Scientist: The target is an EexN family lipoprotein from Hyphomicrobiales: MRCLIALILLSAMAACSEQPGERTLTVSELVADDVLRAHHIARCRENPGELGHTPNCRNAQEAEGKARFQRMKKALGG

The starting antibody Fv is: VH: EVQLEESGGGLVTPGGSLRLSCAASGYTISSYDMSWVRQTPEKRLEWVAFIYSEGGLKSYPDTVKGRFTISRDDAKNTLYLQMSSLQSEDTAMYYCTRNDRPKIDYWGRGTTLTVSS VL: QAVVTQESALTTSPGETVTLTCRSSTGAVTEDHFANWVQEKPDHLFTGLIGATNNRLAGVPVRFSGSLIGGKAALTITGAQTEDEAIYFCALRVNSHWVFGGGTKLTVL

The predicted pose of the binder on its target:
Amino acid sequence: MRCLIALILLSAMAACSEQPGERTLTVSELVADDVLRAHHIARCRENPGELGHTPNCRNAQEAEGKARFQRMKKALGG
Amino acid sequence: EVQLEESGGGLVTPGGSLRLSCAASGYTISSYDMSWVRQTPEKRLEWVAFIYSEGGLKSYPDTVKGRFTISRDDAKNTLYLQMSSLQSEDTAMYYCTRNDRPKIDYWGRGTTLTVSS
Amino acid sequence: QAVVTQESALTTSPGETVTLTCRSSTGAVTEDHFANWVQEKPDHLFTGLIGATNNRLAGVPVRFSGSLIGGKAALTITGAQTEDEAIYFCALRVNSHWVFGGGTKLTVL
């Protein structure tokens, strides 16, 4: 659903979360996309009070750990 | 109805530059990821540029990194591909695509770039 | 760097079920590769069919389905029709890149 109808409701309601760039990203998406993951990691570092506890920051940190583990496994001949 | 229309292709000599455009209609371009994909004369598809809906964030394969720049103009609802240092291997039909992360859901009709002496 | 491989050509008949496959040189194709299937018809007409392994895109006939079979992405056409004669590409998402297969030419006789 586009936010045009929700724009009227958005001025009376909170944020519209249906836009691709505004939604909560899954850990799987962030593991699979090193550019997107690095972007969110940097945003979290630069805004720790505002963003540090958000789902995207928690998911980005978890995804970074998983991606690092996968790289270590590949380097060891897995 | 979502439509993507590429333009700006043509004949360029090696080392030259060219900018491709992709006019989008039926949706707001800044709400979706978008990409450029090319089809070579040998019929291979190659991804060449990606722009995330998170403004300013972009990615490229190593084959074009530093030579190609994807960008968009939200007011014109138009995607661009600026190409420089063009070589014969860049000869292809260029398509813009909309990505509903992680799905490639719409394709344009393409515009042809030929790099030849 | 991943190389994505597809059958170069397949032939089927109207009403038959045909399955196209898509494999990666680096190992099994999983849900995290988000396999996409794209149809190319004459005059450079590209139409997305399947995204994220098995999600049929808007307007795509139900005879097209996507799956993972034996470590490969698969596109199945159940009850092939003559208009399904086309070239079919798969694309895998690998480390923020799209990697395309070489395409399968499907002939429907």

Where is the site?

Colleague: It is mostly helical, spanning target S28 to H40 plus K66, with G21, R23, L25 and D33 in loops. Numbering is sequential along each chain, rather than an antibody scheme. The structures and binding effects here are all computed, and none is measured.

Scientist: What happens with light R93D and light N95H, both in CDR-L3?

Colleague: The starting design has no reliable pose, so neither old residue has known partners. This mutant scores below it and also lacks a dependable pose, leaving no contacts to explain why. Both mutations are dropped.

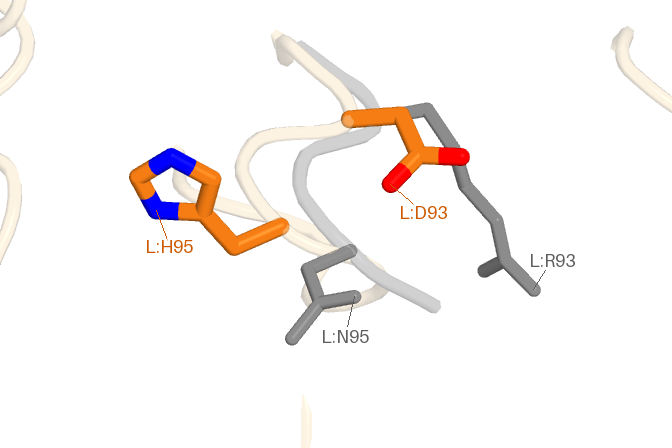
Light R93D and N95H, old binder laid onto the new pose, with old side chains gray, new ones orange and no target residue (blue in these close-ups) near enough to draw. Dashes in these pictures mark polar contacts in a single prediction; the text counts only contacts that most of the models share.

Scientist: And heavy K58F in CDR-H2 with light R93K?

Colleague: Again, the old contacts are unknown. The pair comes out ahead in the prediction and becomes the working design. A pose emerges in which light K93 forms a salt bridge with target D33, while heavy F58 only grazes target V35. The charge pairing may matter, but neither mutation can be credited alone.

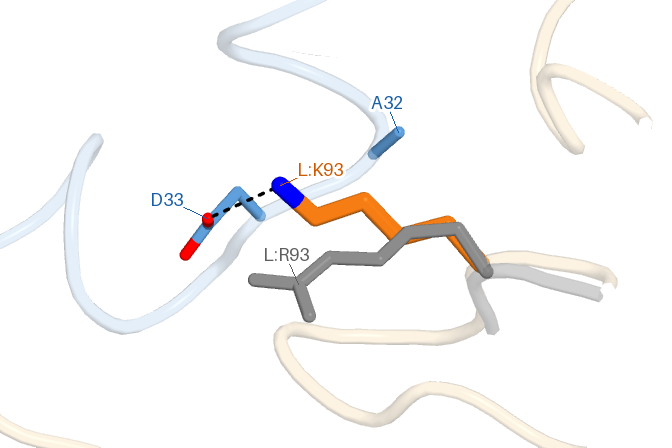
Light R93K with target A32 and D33.

Scientist: What about heavy N99I in CDR-H3?

Colleague: The asparagine has no consistent contact with the target. The mutant scores level with the working design and is not kept. Isoleucine finds no partner either, which probably explains the indifference.

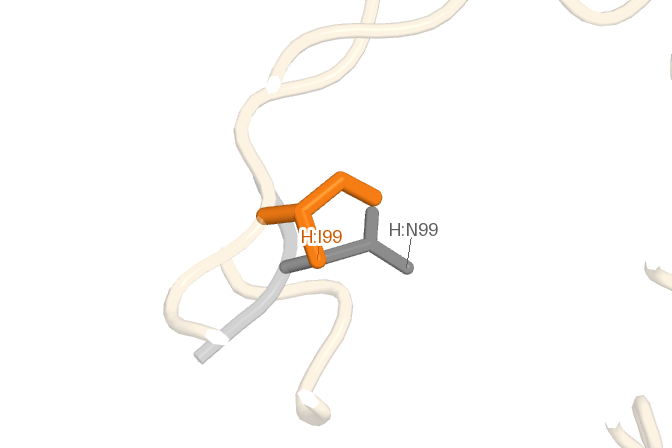
Heavy N99I, with no target residue close enough to show.

Scientist: How does light S96E fare?

Colleague: This CDR-L3 serine lies against target D33 and V35, hydrogen-bonds to D34, and pairs backbone to backbone with A32. Glutamate is expected to hurt badly, so serine stays. The pose becomes uncertain, plausibly because a longer, negative side chain fits poorly beside two aspartates.

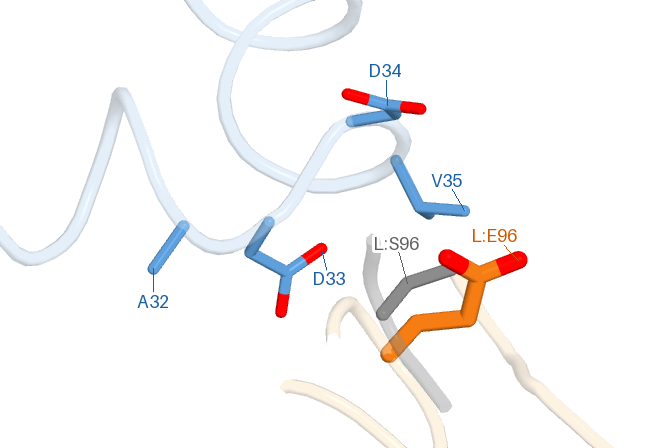
Light S96E with target A32, D33, D34 and V35.

Scientist: Suppose we make heavy R101F.

Colleague: The CDR-H3 arginine rests on target R23, L25 and L36, with a backbone hydrogen bond to R23 despite their like charges. The mutant scores far below the working design and is discarded. No reliable pose remains. Perhaps a rigid ring cannot follow the surface as the long, flexible arginine does.

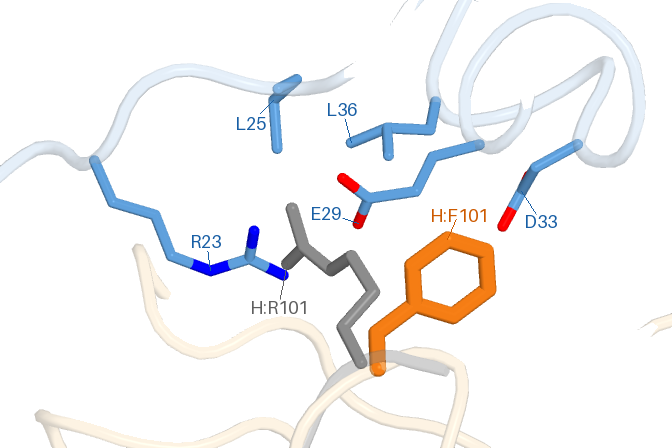
Heavy R101F laid onto the earlier design's pose, with target R23, L25, E29, D33 and L36.

Scientist: What does light F34M do?

Colleague: In CDR-L1, the phenylalanine sits against target S28, E29 and A32. Methionine comes out far ahead in the prediction and joins the working design. It touches only S28 and E29, but light D32 gains contact with target V31 and a salt bridge to K66, and light K93 reaches target A32. Heavy L57 loses target L36. A slimmer, more flexible side chain may let the light chain settle better against the helix.

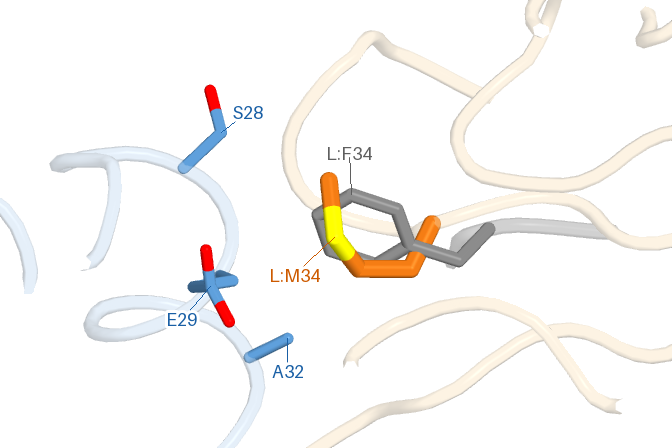
Light F34M with target S28, E29 and A32.

Scientist: And heavy Y32S, in CDR-H1?

Colleague: That tyrosine has no lasting target partner. The prediction is essentially unchanged, and the working design stands. Serine makes no steady contact either, so the ring seems to add little to the interface.

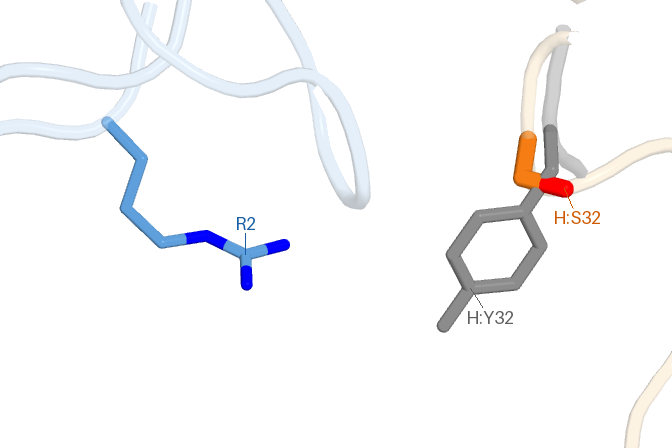
Heavy Y32S with target R2.

Scientist: What about heavy Y52F?

Colleague: This CDR-H2 tyrosine packs against target D33, V35 and L36 and hydrogen-bonds to D33. Removing its hydroxyl is expected to hurt a great deal, so tyrosine remains. Phenylalanine keeps all three packing partners, and heavy L57 regains target L36, but the hydrogen bond disappears. The likely cost is covering an aspartate without giving it a donor.

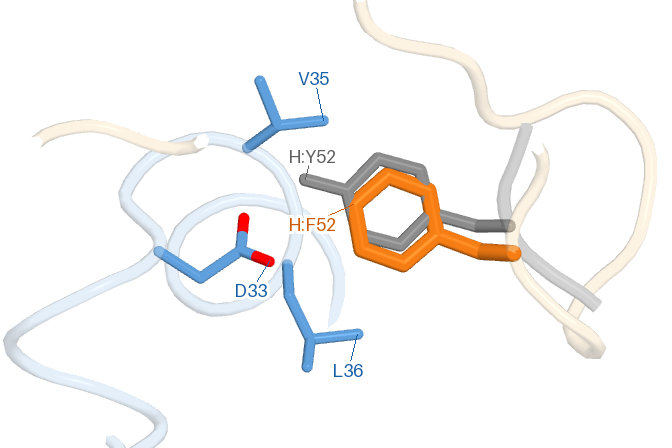
Heavy Y52F with target D33, V35 and L36.

Scientist: How does light S96N compare?

Colleague: In the current working design, serine hydrogen-bonds to target D33 and D34 and to the backbone of A32, D34 and V35, while packing on D33 and V35. The mutant falls far behind in the prediction and is set aside. Asparagine keeps the packing and the A32 bond, plus one to D34, but loses those to D33 and the D34 and V35 backbone. Heavy R101 picks up target R23. With glutamate also disfavored, this spot seems to need a small hydroxyl side chain.

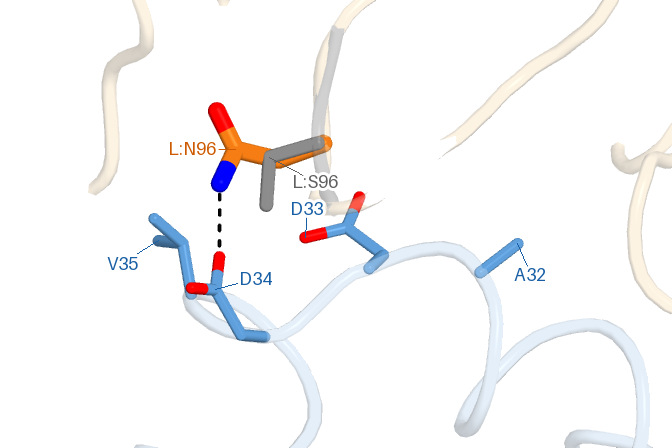
Light S96N with target A32, D33, D34 and V35.

Scientist: What if we reverse a charge with heavy D100R?

Colleague: The CDR-H3 aspartate forms a salt bridge with target R23. The mutant scores about even with the working design and is not adopted. Arginine has no steady contact, so the bridge is lost at no evident cost. It may be worth little because water competes for both charges.

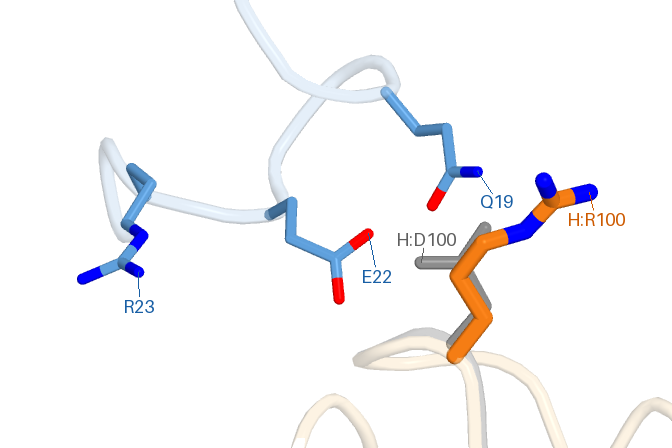
Heavy D100R with target Q19, E22 and R23.

Scientist: Take heavy S53A together with light N95P.

Colleague: Heavy S53, in CDR-H2, has no regular partner, while light N95 makes a backbone hydrogen bond with the backbone of target A32. Together they score far below the working design, and neither is kept. Alanine makes no steady contact, and proline's backbone bonds to target D34 instead. Light S96 loses its bonds to A32, D33 and the D34 backbone, and heavy E54 ends up near the like-charged target E22. Proline has no backbone NH and may distort the loop, though this pair alone cannot establish that.

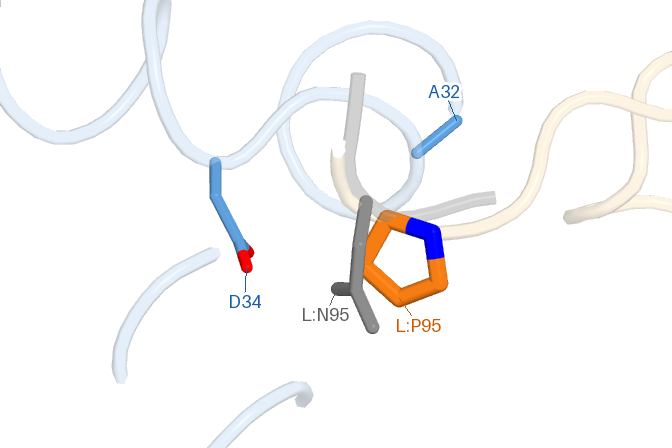
Light N95P with target A32 and D34.

Scientist: And heavy R101Y with light E31L?

Colleague: Heavy R101 now lies against target E29 and L36, near R23, and light E31 in CDR-L1 just brushes target S28. The combination is expected to hurt severely and is dropped. It has no trustworthy pose. That echoes heavy R101F and suggests a ring is unsuitable there, although light E31L could contribute.

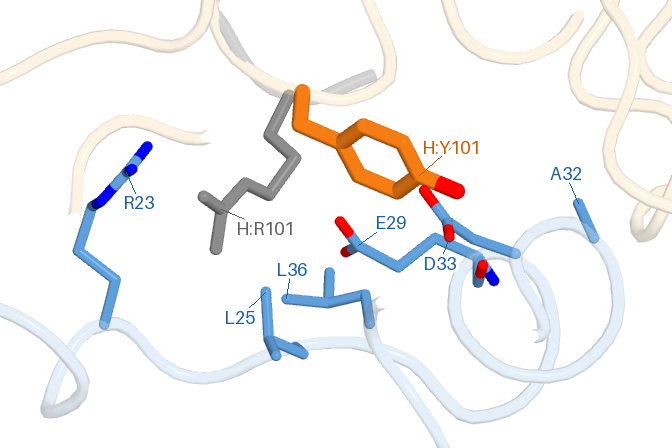
Heavy R101Y laid onto the earlier design's pose, with target R23, L25, E29, A32, D33 and L36.

Scientist: What comes of heavy Y52W plus heavy E54S?

Colleague: The tyrosine bonds to target D33 and covers V35 and L36, while the glutamate lies against target H39 and hydrogen-bonds to H40. This mutant comes out far behind in the prediction, so both originals stay. Its pose is unresolved. Tryptophan lacks the hydroxyl and serine lacks the reach, so either could be responsible.

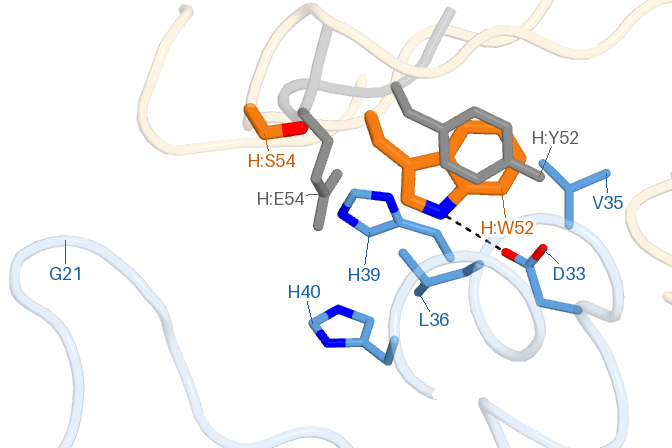
Heavy Y52W and E54S with target G21, D33, V35, L36, H39 and H40.

Scientist: How about heavy L57N?

Colleague: This CDR-H2 leucine leans on target V35 and H39. Asparagine scores far below it and is not carried forward. It still touches V35 and now hydrogen-bonds to H39, but that apparently cannot replace leucine's nonpolar packing.

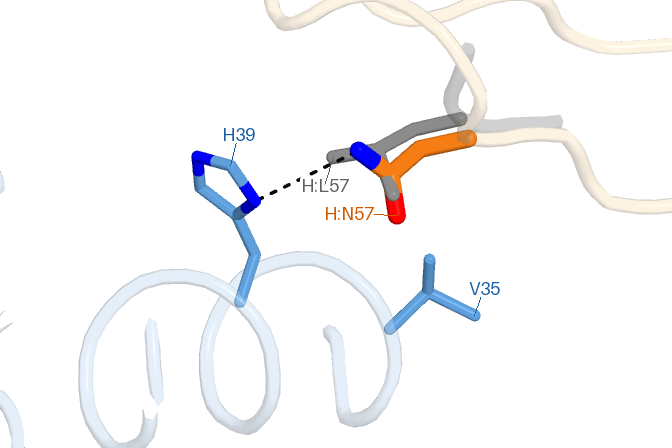
Heavy L57N with target V35 and H39.

Scientist: What does heavy S53Y change?

Colleague: The serine makes no persistent contact. Tyrosine is expected neither to help nor to hurt, and the working design stays as it is. The ring reaches target G21 and hydrogen-bonds to its backbone, but touching a possibly mobile loop may bring little benefit.

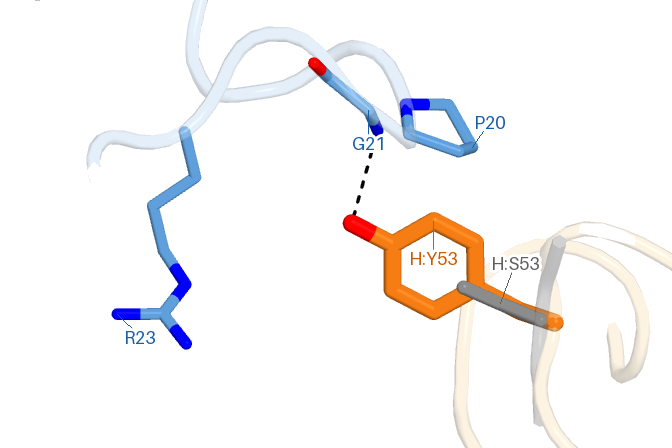
Heavy S53Y with target P20, G21 and R23.

Scientist: And light D32L?

Colleague: The CDR-L1 aspartate packs against target S28 and V31, hydrogen-bonds to S28 and forms the salt bridge with K66. In the prediction, leucine lands far behind, so aspartate is retained. The packing survives, but both polar links go, and light S96 loses its bonds to target A32, D33 and the D34 backbone. The carboxylate probably helps position the light chain as a whole.

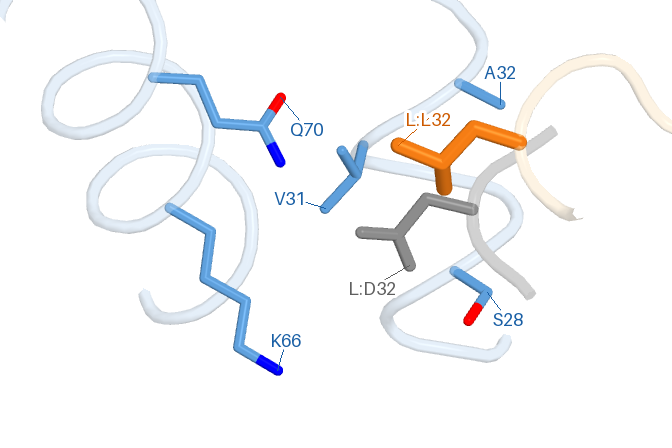
Light D32L with target S28, V31, A32, K66 and Q70.

Scientist: What about heavy E54D?

Colleague: Glutamate rests on target H39 and hydrogen-bonds to H40. Shortening it by one carbon is expected to hurt greatly, and the mutation is dropped. Aspartate still touches H39, but misses H40 and sits near the negative target E22. Reach seems to matter, which also fits the mutant containing heavy E54S.

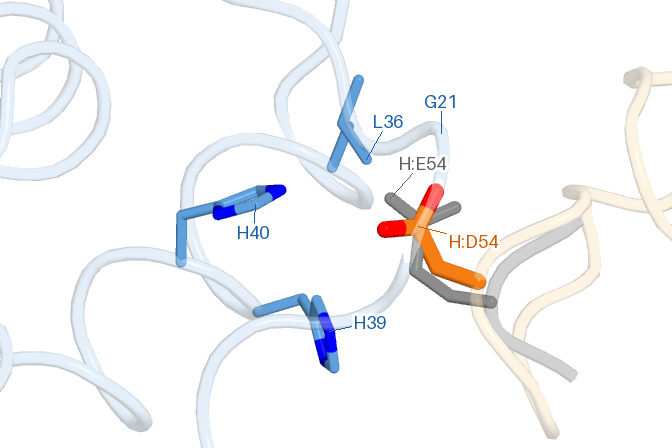
Heavy E54D with target G21, L36, H39 and H40.

Scientist: And heavy S53A by itself?

Colleague: The serine has no stable partner to lose. This mutant scores on a par with the working design and is not kept. Alanine likewise stays out of steady contact. That points to light N95P as the likely cause of the earlier pair's large drop.

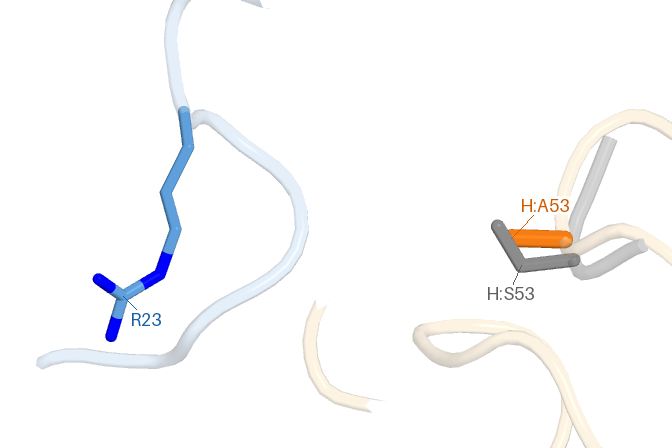
Heavy S53A with target R23.

Scientist: Which design is best overall?

Colleague: The one carrying heavy K58F, light R93K and light F34M. It scores far above the start, with a moderately confident predicted interface: VH: EVQLEESGGGLVTPGGSLRLSCAASGYTISSYDMSWVRQTPEKRLEWVAFIYSEGGLFSYPDTVKGRFTISRDDAKNTLYLQMSSLQSEDTAMYYCTRNDRPKIDYWGRGTTLTVSS VL: QAVVTQESALTTSPGETVTLTCRSSTGAVTEDHMANWVQEKPDHLFTGLIGATNNRLAGVPVRFSGSLIGGKAALTITGAQTEDEAIYFCALKVNSHWVFGGGTKLTVL

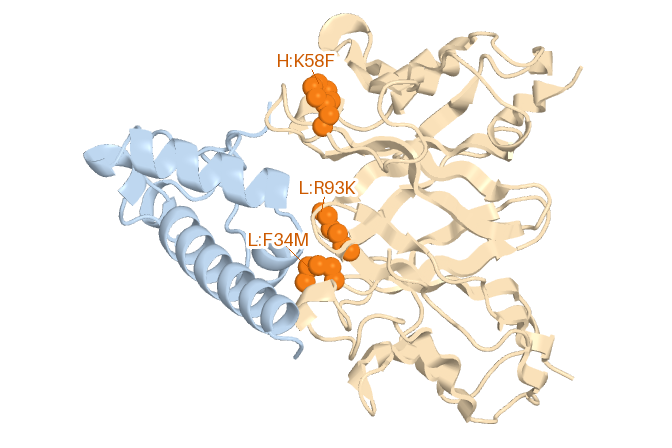
The final complex, with the target pale blue, the binder pale orange and side chains that differ from the start as orange spheres.

Scientist: So what does this target want from a binder?

Colleague: The predictions favor precise polar partners around target A32 to V35. Target D33 is met by the heavy Y52 hydroxyl, the small light S96 and the positive light K93, though that lysine's contribution is never isolated. Light N95 supplies a backbone bond to target A32.

On one side, they favor flexible methionine at light 34 and aspartate at light 32, facing target S28 and K66. On the other, they favor nonpolar heavy L57 against target V35 and H39, and heavy E54, long enough to reach H40. Heavy 101 does best as arginine. Heavy 32, 53, 99 and 100 tolerate the substitutions tried, without gain.

The predictions argue against rings at heavy 101, larger side chains at light 96 and probably proline at light 95. They also disfavor losing the heavy Y52 hydroxyl or the light D32 carboxylate, shortening heavy E54, or making heavy L57 polar.